# Swap by swap: a minibinder for SorB

The target is SorB, the cytochrome subunit of a sulfite dehydrogenase from Pseudomonadota. Its site is a mostly helical surface, with a hydrophobic patch bordered by acidic side chains.

Target sequence: MIHSLSRLGAFTAVTFALAAPAAFAQSNDEMLELGREVFLERAEPACGLCHTLADAETDGGIGPILDELQPSTDQVRLAVTLGVGPMQPYTDLSEEEIEALAFYVATVTGGTVSEEEEDAEAAE

Starting binder, 64 residues: SARAERMIRLIMELVFGGRSTPAARRAVFRRISRERLRRAWRLVFGDEDEFEEFRREFRRRFLQ

The two are predicted to dock like this:
Amino acid sequence: MIHSLSRLGAFTAVTFALAAPAAFAQSNDEMLELGREVFLERAEPACGLCHTLADAETDGGIGPILDELQPSTDQVRLAVTLGVGPMQPYTDLSEEEIEALAFYVATVTGGTVSEEEEDAEAAE
Amino acid sequence: SARAERMIRLIMELVFGGRSTPAARRAVFRRISRERLRRAWRLVFGDEDEFEEFRREFRRRFLQ
């Protein structure tokens, strides 16, 4: 009890603690929203025309079913920047859009998100 | 280098699922422009450090 709150009086740490939860929630929700928008609308051709992804409610059958593939954030980054066989590279997406797309797809399918490496190593 | 090893592993897993012939790899890798590879590198690592060294090794190992 005493050490977890002992610094709050020194520089209004209470407001700092409240800001931390809000910043975390805002960042993730904004990335998910942008990533879904990129997946459905900004990417040309739209990813959902070729891919099934349950969260986005798409049922494209040309490419792999993303819910089954469970791609990591790095796999999404590479697929959209380099292209994969019949899937062409997306050269018109910004780095911010690609990051949001990668975060969205990995998160909603259960793929590996980069910042989880510490937990994965600790699990074994 | 560790970055180069990680990038090569990611490309091989993504494009080929871990198995491929040298001819199939050359056909795919020949189509990847320097600028696309640079962009992919920057997105994975956050900067372009070591990219030119990696690209030289990649070309020598896979496009010769």

All structures and binding outcomes here are computed predictions, not measurements.

In the starting design, binder helix 1 lays M7, L10, I11 and L14 across the patch formed by target L78, A79, L82 and V84. Helix 3 adds R36, R39, A40, L43 and V44, while binder R6 and R42 form salt bridges with target D74 and E95. Below, residues numbered up to 64 are the binder's, and higher numbers are the target's. Each candidate is built on the current lead, the best design so far, and compared with it.

## V15H

Q: Does V15H enhance binding to the target?

A: Yes, predicted binding is enhanced. On helix 1, V15 has no steady target contact, whereas histidine brushes the target loop at G83 and V84. Its longer reach may help cover the edge of the patch, though the contact is light. This candidate becomes the current lead.

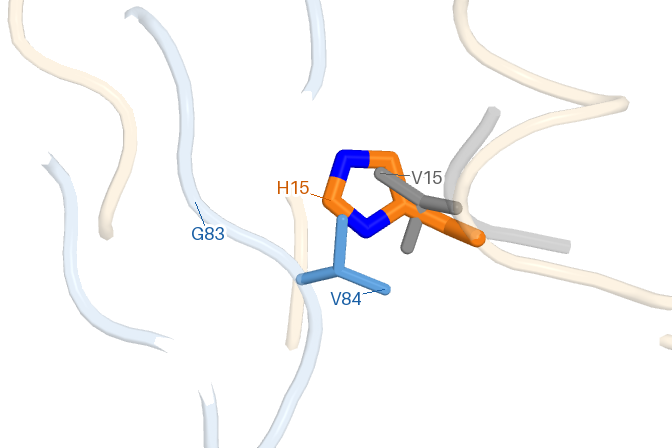
V15H beside target G83 and V84, with the old side chain gray, the new one orange and target residues blue. Dashes in these pictures mark polar contacts in a single prediction; the discussion ignores those that don't recur across predictions.

## L14Y

Q: Is L14Y tolerated without loss of affinity?

A: No, predicted affinity falls sharply. L14 on helix 1 nestles against target L78, A79 and V84, but tyrosine only grazes Q75. The larger, polar-tipped ring probably fits this hydrophobic spot poorly, and leucine stays.

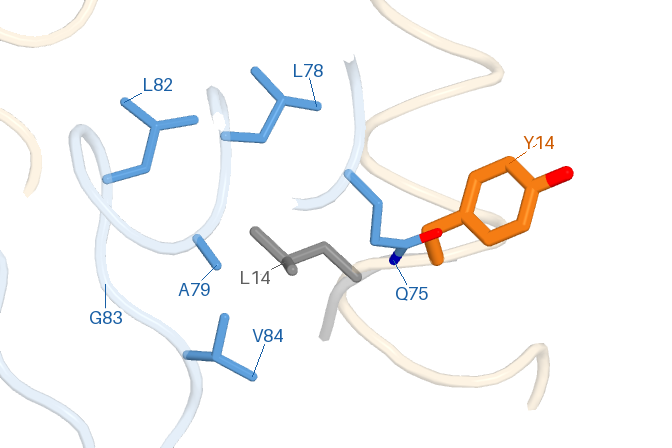
L14Y with target Q75, L78, A79 and V84.

## R39E

Q: Suppose I introduce R39E. What happens to binding?

A: Predicted binding stays about the same. R39 on helix 3 hydrogen-bonds to the backbone of target L93, while glutamate rests against T81 and E95. The new packing may be offset by repulsion from E95 and by two losses: L10's contact with target L78 and R36's hydrogen bond to L82. The swap is not kept.

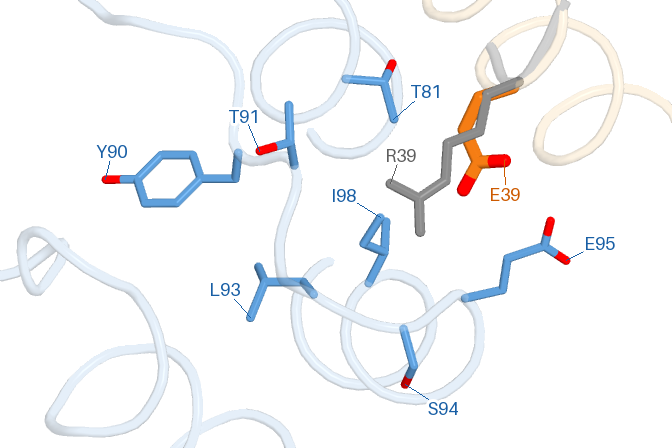
R39E with target T81, L93 and E95.

## L37K

Q: Is binding enhanced in the L37K candidate?

A: No, it is predicted to be greatly diminished. Both side chains only skim target L82, and R36 even gains packing there, so the contacts do not explain the drop. A charge at this helix 3 position might disturb the binder's own fold. The current lead stands.

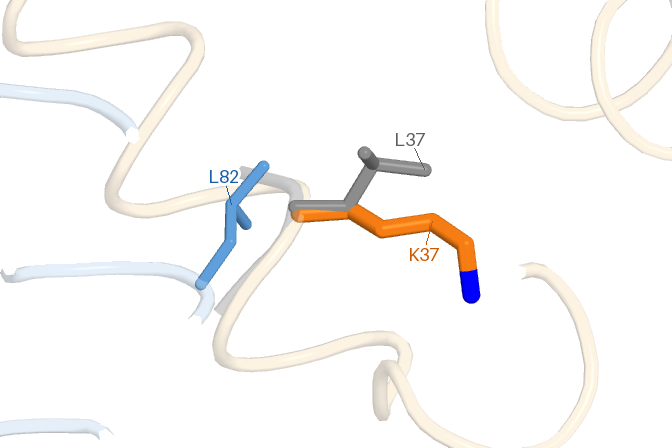
L37K beside target L82.

## L10Y/L14I

Q: Can the binder take L10Y/L14I without losing affinity?

A: No, much of the predicted affinity is lost. These helix 1 leucines cover target D74, L78, A79 and V84, and after the swaps the binder cannot be placed with confidence. Added bulk at 10 or altered branching at 14 could be responsible. Neither is kept.

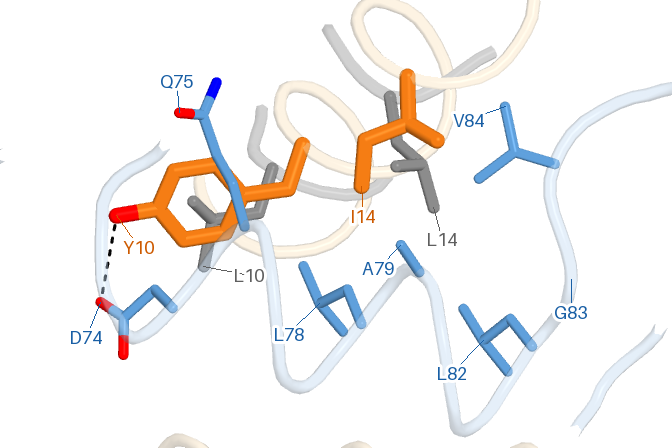
L10Y/L14I with target D74, L78, A79 and V84.

## A40S/L43W

Q: What happens to binding if I make A40S/L43W?

A: Computed binding decreases steeply. On helix 3, A40 sits against target L78 and L82, and L43 against R77, E95, I98 and E99. The candidate has no reliable docked position and is dropped. A hydroxyl on the hydrophobic patch or a bulky indole might each spoil the fit.

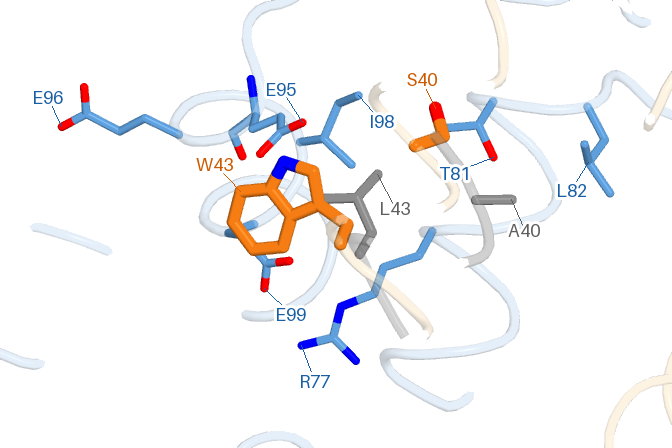
A40S/L43W laid onto the earlier design's pose, with target R77, L82, E95 and I98.

## L14F/L37M/R39E/L43R

Q: Does L14F/L37M/R39E/L43R strengthen binding?

A: No, modelled binding is far weaker, and the current lead stands. The swaps replace L14 on the hydrophobic patch, L37 near target L82, R39 by L93 and L43 against I98. The new contacts are too uncertain to read. R39E alone changes little, which points toward the other swaps or the combination.

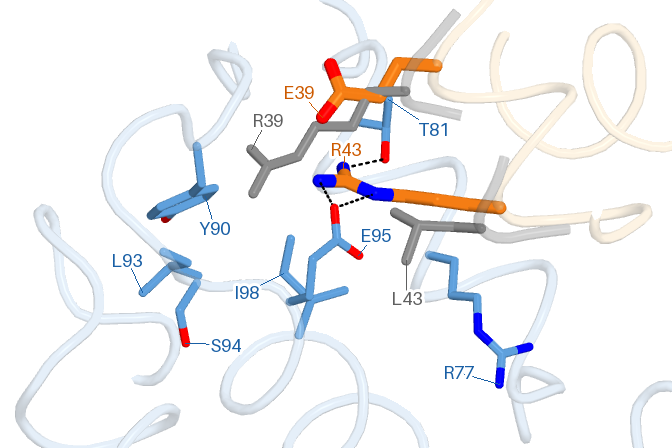
The L43R and R39E swaps with target R77, T81, E95 and I98.

## I11V/L14F/H15S/R36V

Q: Is affinity preserved with I11V/L14F/H15S/R36V?

A: No, a large loss is predicted. In the current lead, I11, L14 and H15 meet the target between L78 and V84, while R36 hydrogen-bonds to the L82 backbone and leans on P89. Changing all four leaves no dependable binding arrangement, and no single swap can be blamed. None carries forward.

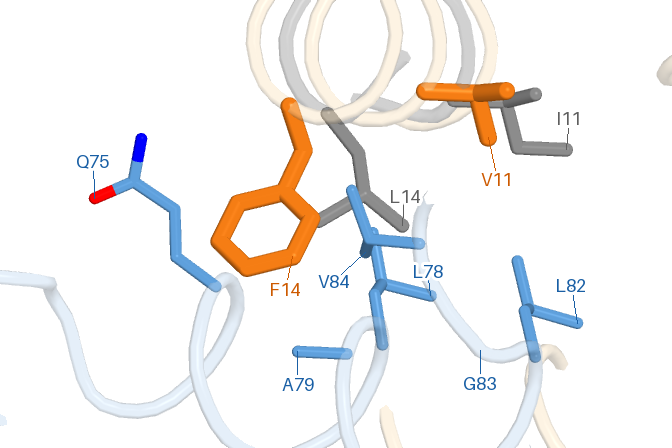
The L14F and I11V swaps with target L78, A79, L82 and V84.

## A40G/V44L

Q: Say I introduce A40G/V44L. How does binding respond?

A: It is expected to stay roughly level. On helix 3, glycine gives up alanine's packing against target L78 and L82, making only faint contact with L78 and T81. Leucine at 44 reaches beyond D74 to R77 and L78. Binder H15 also settles against V84, and L43 trades E99 for T81. Gains and losses may cancel, and the pair is not kept.

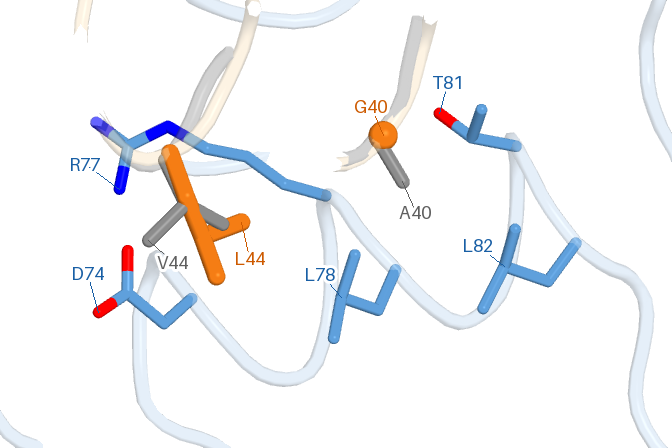
A40G/V44L with target D74, R77, L78, T81 and L82.

## R3K

Q: Is binding enhanced by R3K?

A: No, it is essentially unaltered in the prediction. Neither side chain at this helix 1 position holds a target contact, and the positive charge is conserved. R3 stays.

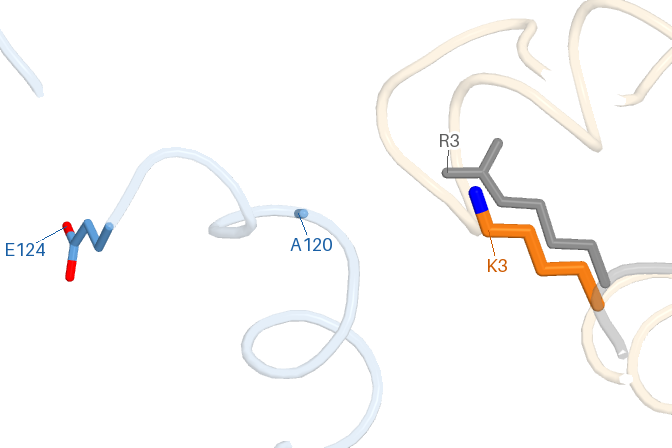
R3K with target A120 and E124.

## R3K/R42M/L43Y/D47A

Q: Is R3K/R42M/L43Y/D47A tolerated?

A: No, computed affinity drops heavily, with no trustworthy placement of the binder. R3 and loop residue D47 have no steady target contacts to lose. Methionine, however, cannot replace R42's salt bridge to target E95, and tyrosine may crowd L43's place beside I98. Those are plausible causes, but neither is isolated. The current lead stands.

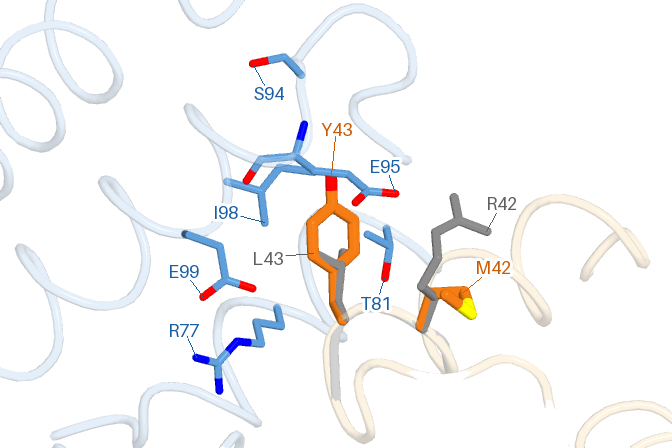
The L43Y and R42M swaps laid onto the earlier design's pose, with target R77, E95, I98 and E99.

## L10F

Q: If I introduce L10F, what happens to binding?

A: Predicted binding decreases greatly. L10 on helix 1 lies against target D74 and L78, and with phenylalanine the binder finds no convincing position. Both residues are hydrophobic, so size or shape is the likely problem. Leucine stays.

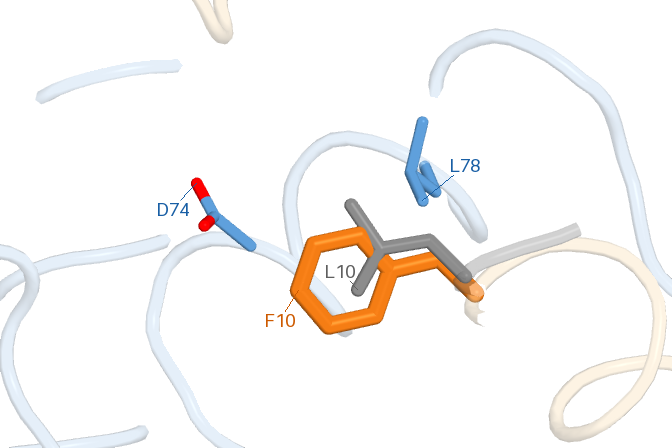
L10F with target D74 and L78.

## L10F/F62M

Q: Does L10F/F62M enhance binding?

A: No, modelled binding is severely diminished, and the docking is again uncertain. F62 on helix 4 has no lasting target contact, and methionine there does not rescue L10F, which suffices alone for a large loss. Both swaps are dropped.

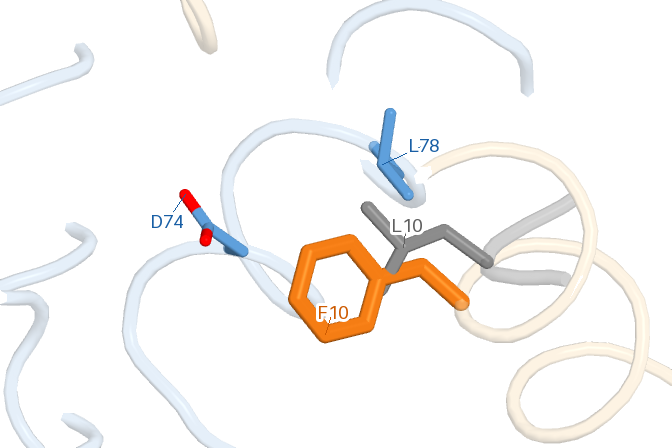
The L10F swap of this pair, with target D74 and L78.

## R19D

Q: Is R19D tolerated without loss of affinity?

A: Yes, predicted affinity is about unchanged. This loop position makes no steady target contact with either residue, which may be why reversing its charge matters little. The swap is not adopted.

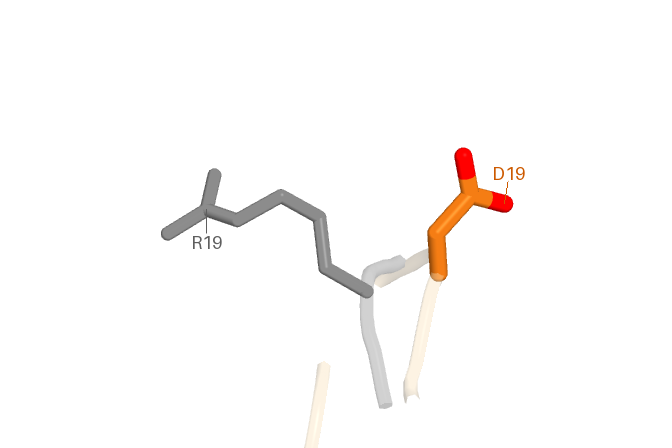
R19D, with no target residue close enough to draw.

## A2S/R39Y

Q: Suppose I make A2S/R39Y. What happens to binding?

A: Predicted binding increases. On helix 3, tyrosine exchanges R39's hydrogen bond to target L93 for packing against T81, E95 and I98. Elsewhere, R36 loses its hydrogen bond to target L82, and L43 its contact with E99.

Unlike the earlier glutamate, tyrosine reaches I98 and brings no negative charge to E95. That makes it the likelier contributor, since position 2 on helix 1 has no steady target contact before or after, but neither swap is tested alone. Both enter the current lead.

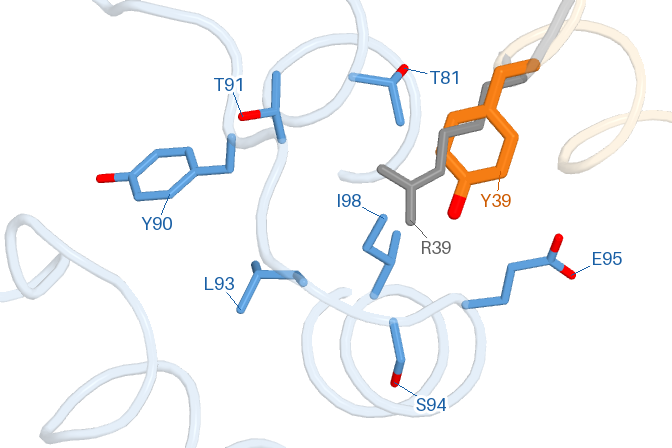
R39Y with target T81, L93, E95 and I98.

## R6K

Q: Is binding to the target enhanced by R6K?

A: No, computed binding is diminished. Lysine on helix 1 keeps the salt bridge to target D74 and adds one to E115, while A40 gains packing on L78. These contacts do not account for the decline, so an extra salt bridge is no guarantee of improvement. Arginine stays.

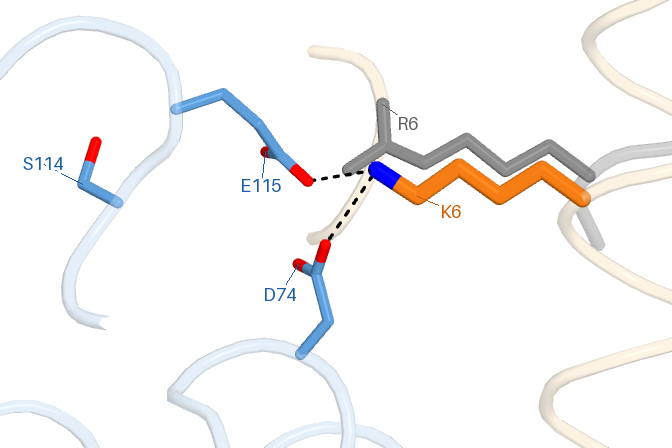
R6K with target D74, S114 and E115.

## I11R

Q: Does the binder keep its affinity with I11R?

A: No, the predicted loss is large. I11 on helix 1 rests on target L82, and the arginine candidate cannot be docked reliably. A long, charged side chain probably suits that nonpolar surface poorly. Isoleucine stays.

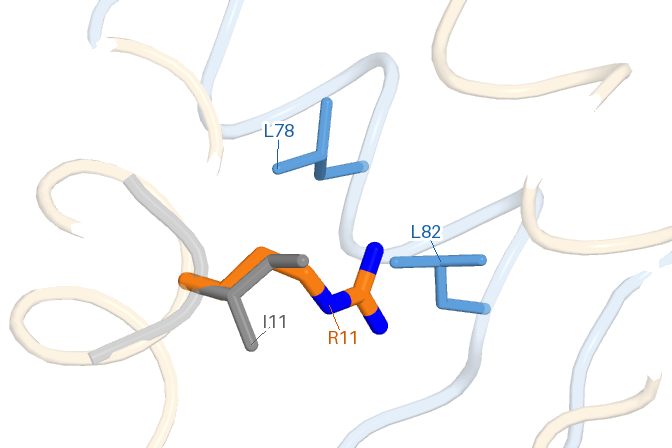
I11R laid onto the earlier design's pose, with target L78 and L82.

## M7F/R34E/F45Y/R55Y

Q: Does M7F/R34E/F45Y/R55Y enhance binding?

A: Yes, binding is predicted to be enhanced. On helix 1, F7 takes over methionine's packing against target L78. On helix 3, Y45 meets target E115, where phenylalanine has no steady contact. Positions 34 on helix 3 and 55 on helix 4 hold no target contact either way, and binder L37 replaces I32 against target L82. The ring at 7 and the added reach at 45 may help, but the credit belongs to the set. All four join the current lead.

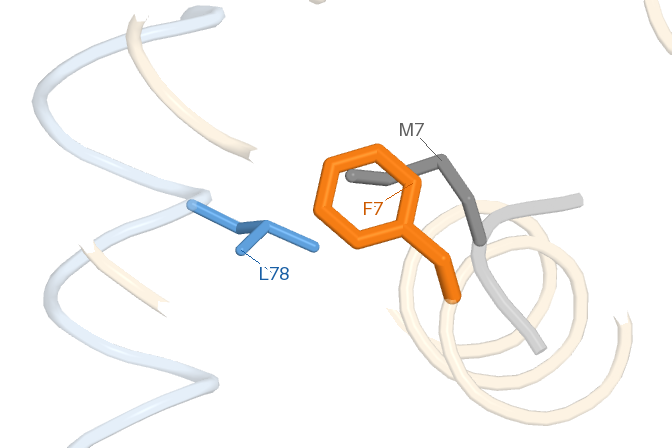
The M7F swap with target L78.

## R19D again

Q: What happens to binding if I introduce R19D now?

A: Predicted binding stays put. The loop residue still has no steady target partner. Binder R31 gains a hydrogen bond to the backbone of target G85, and I32 returns to L82, without clear benefit. The swap is not kept.

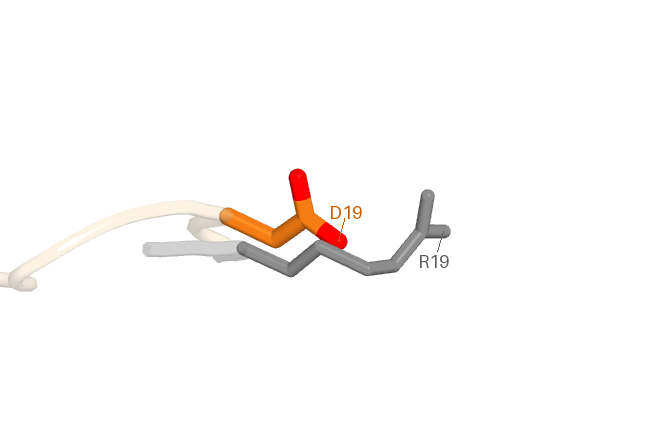
R19D in this candidate, with no target residue near enough to draw.

## What SorB wants from a binder

The best design carries A2S/M7F/V15H/R34E/R39Y/F45Y/R55Y. It is predicted to bind far better than the start, with a confidently modelled interface.

Final sequence: SSRAERFIRLIMELHFGGRSTPAARRAVFRRISEERLRYAWRLVYGDEDEFEEFYREFRRRFLQ

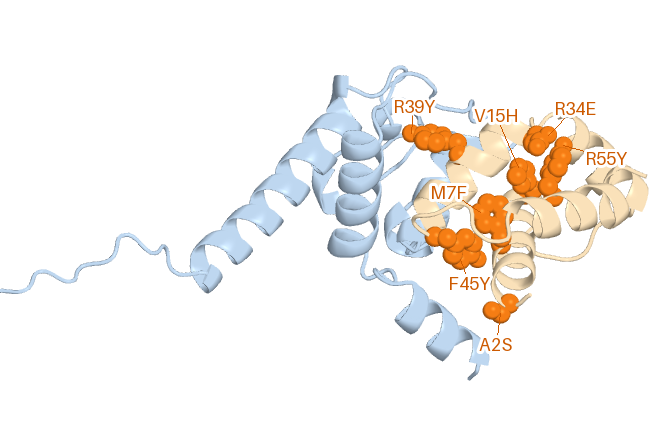
The final complex, with the target pale blue, the binder pale orange and side chains that differ from the start as orange spheres.

The predictions favor closely fitted hydrophobic side chains over target L78, A79, L82 and V84, supplied by binder F7, L10, L14, L37 and the small A40. On the neighbouring surface, they favor tyrosine at 39 against target T81, E95 and I98, with leucine at 43 beside it. Histidine is preferred to valine at 15, near the target loop.

At the acidic rim, the favored design uses arginines: binder R6 pairs with target D74, E118 and D119, and R42 with E95. Binder R36, V44 and Y45 add packing on target P89, D74 and E115, respectively.

The predictions argue against phenylalanine at 10, tyrosine at 14, a positive charge at 11 or 37, and lysine at 6. Large aromatics or arginine at 43 also look risky, although they appear only alongside other swaps.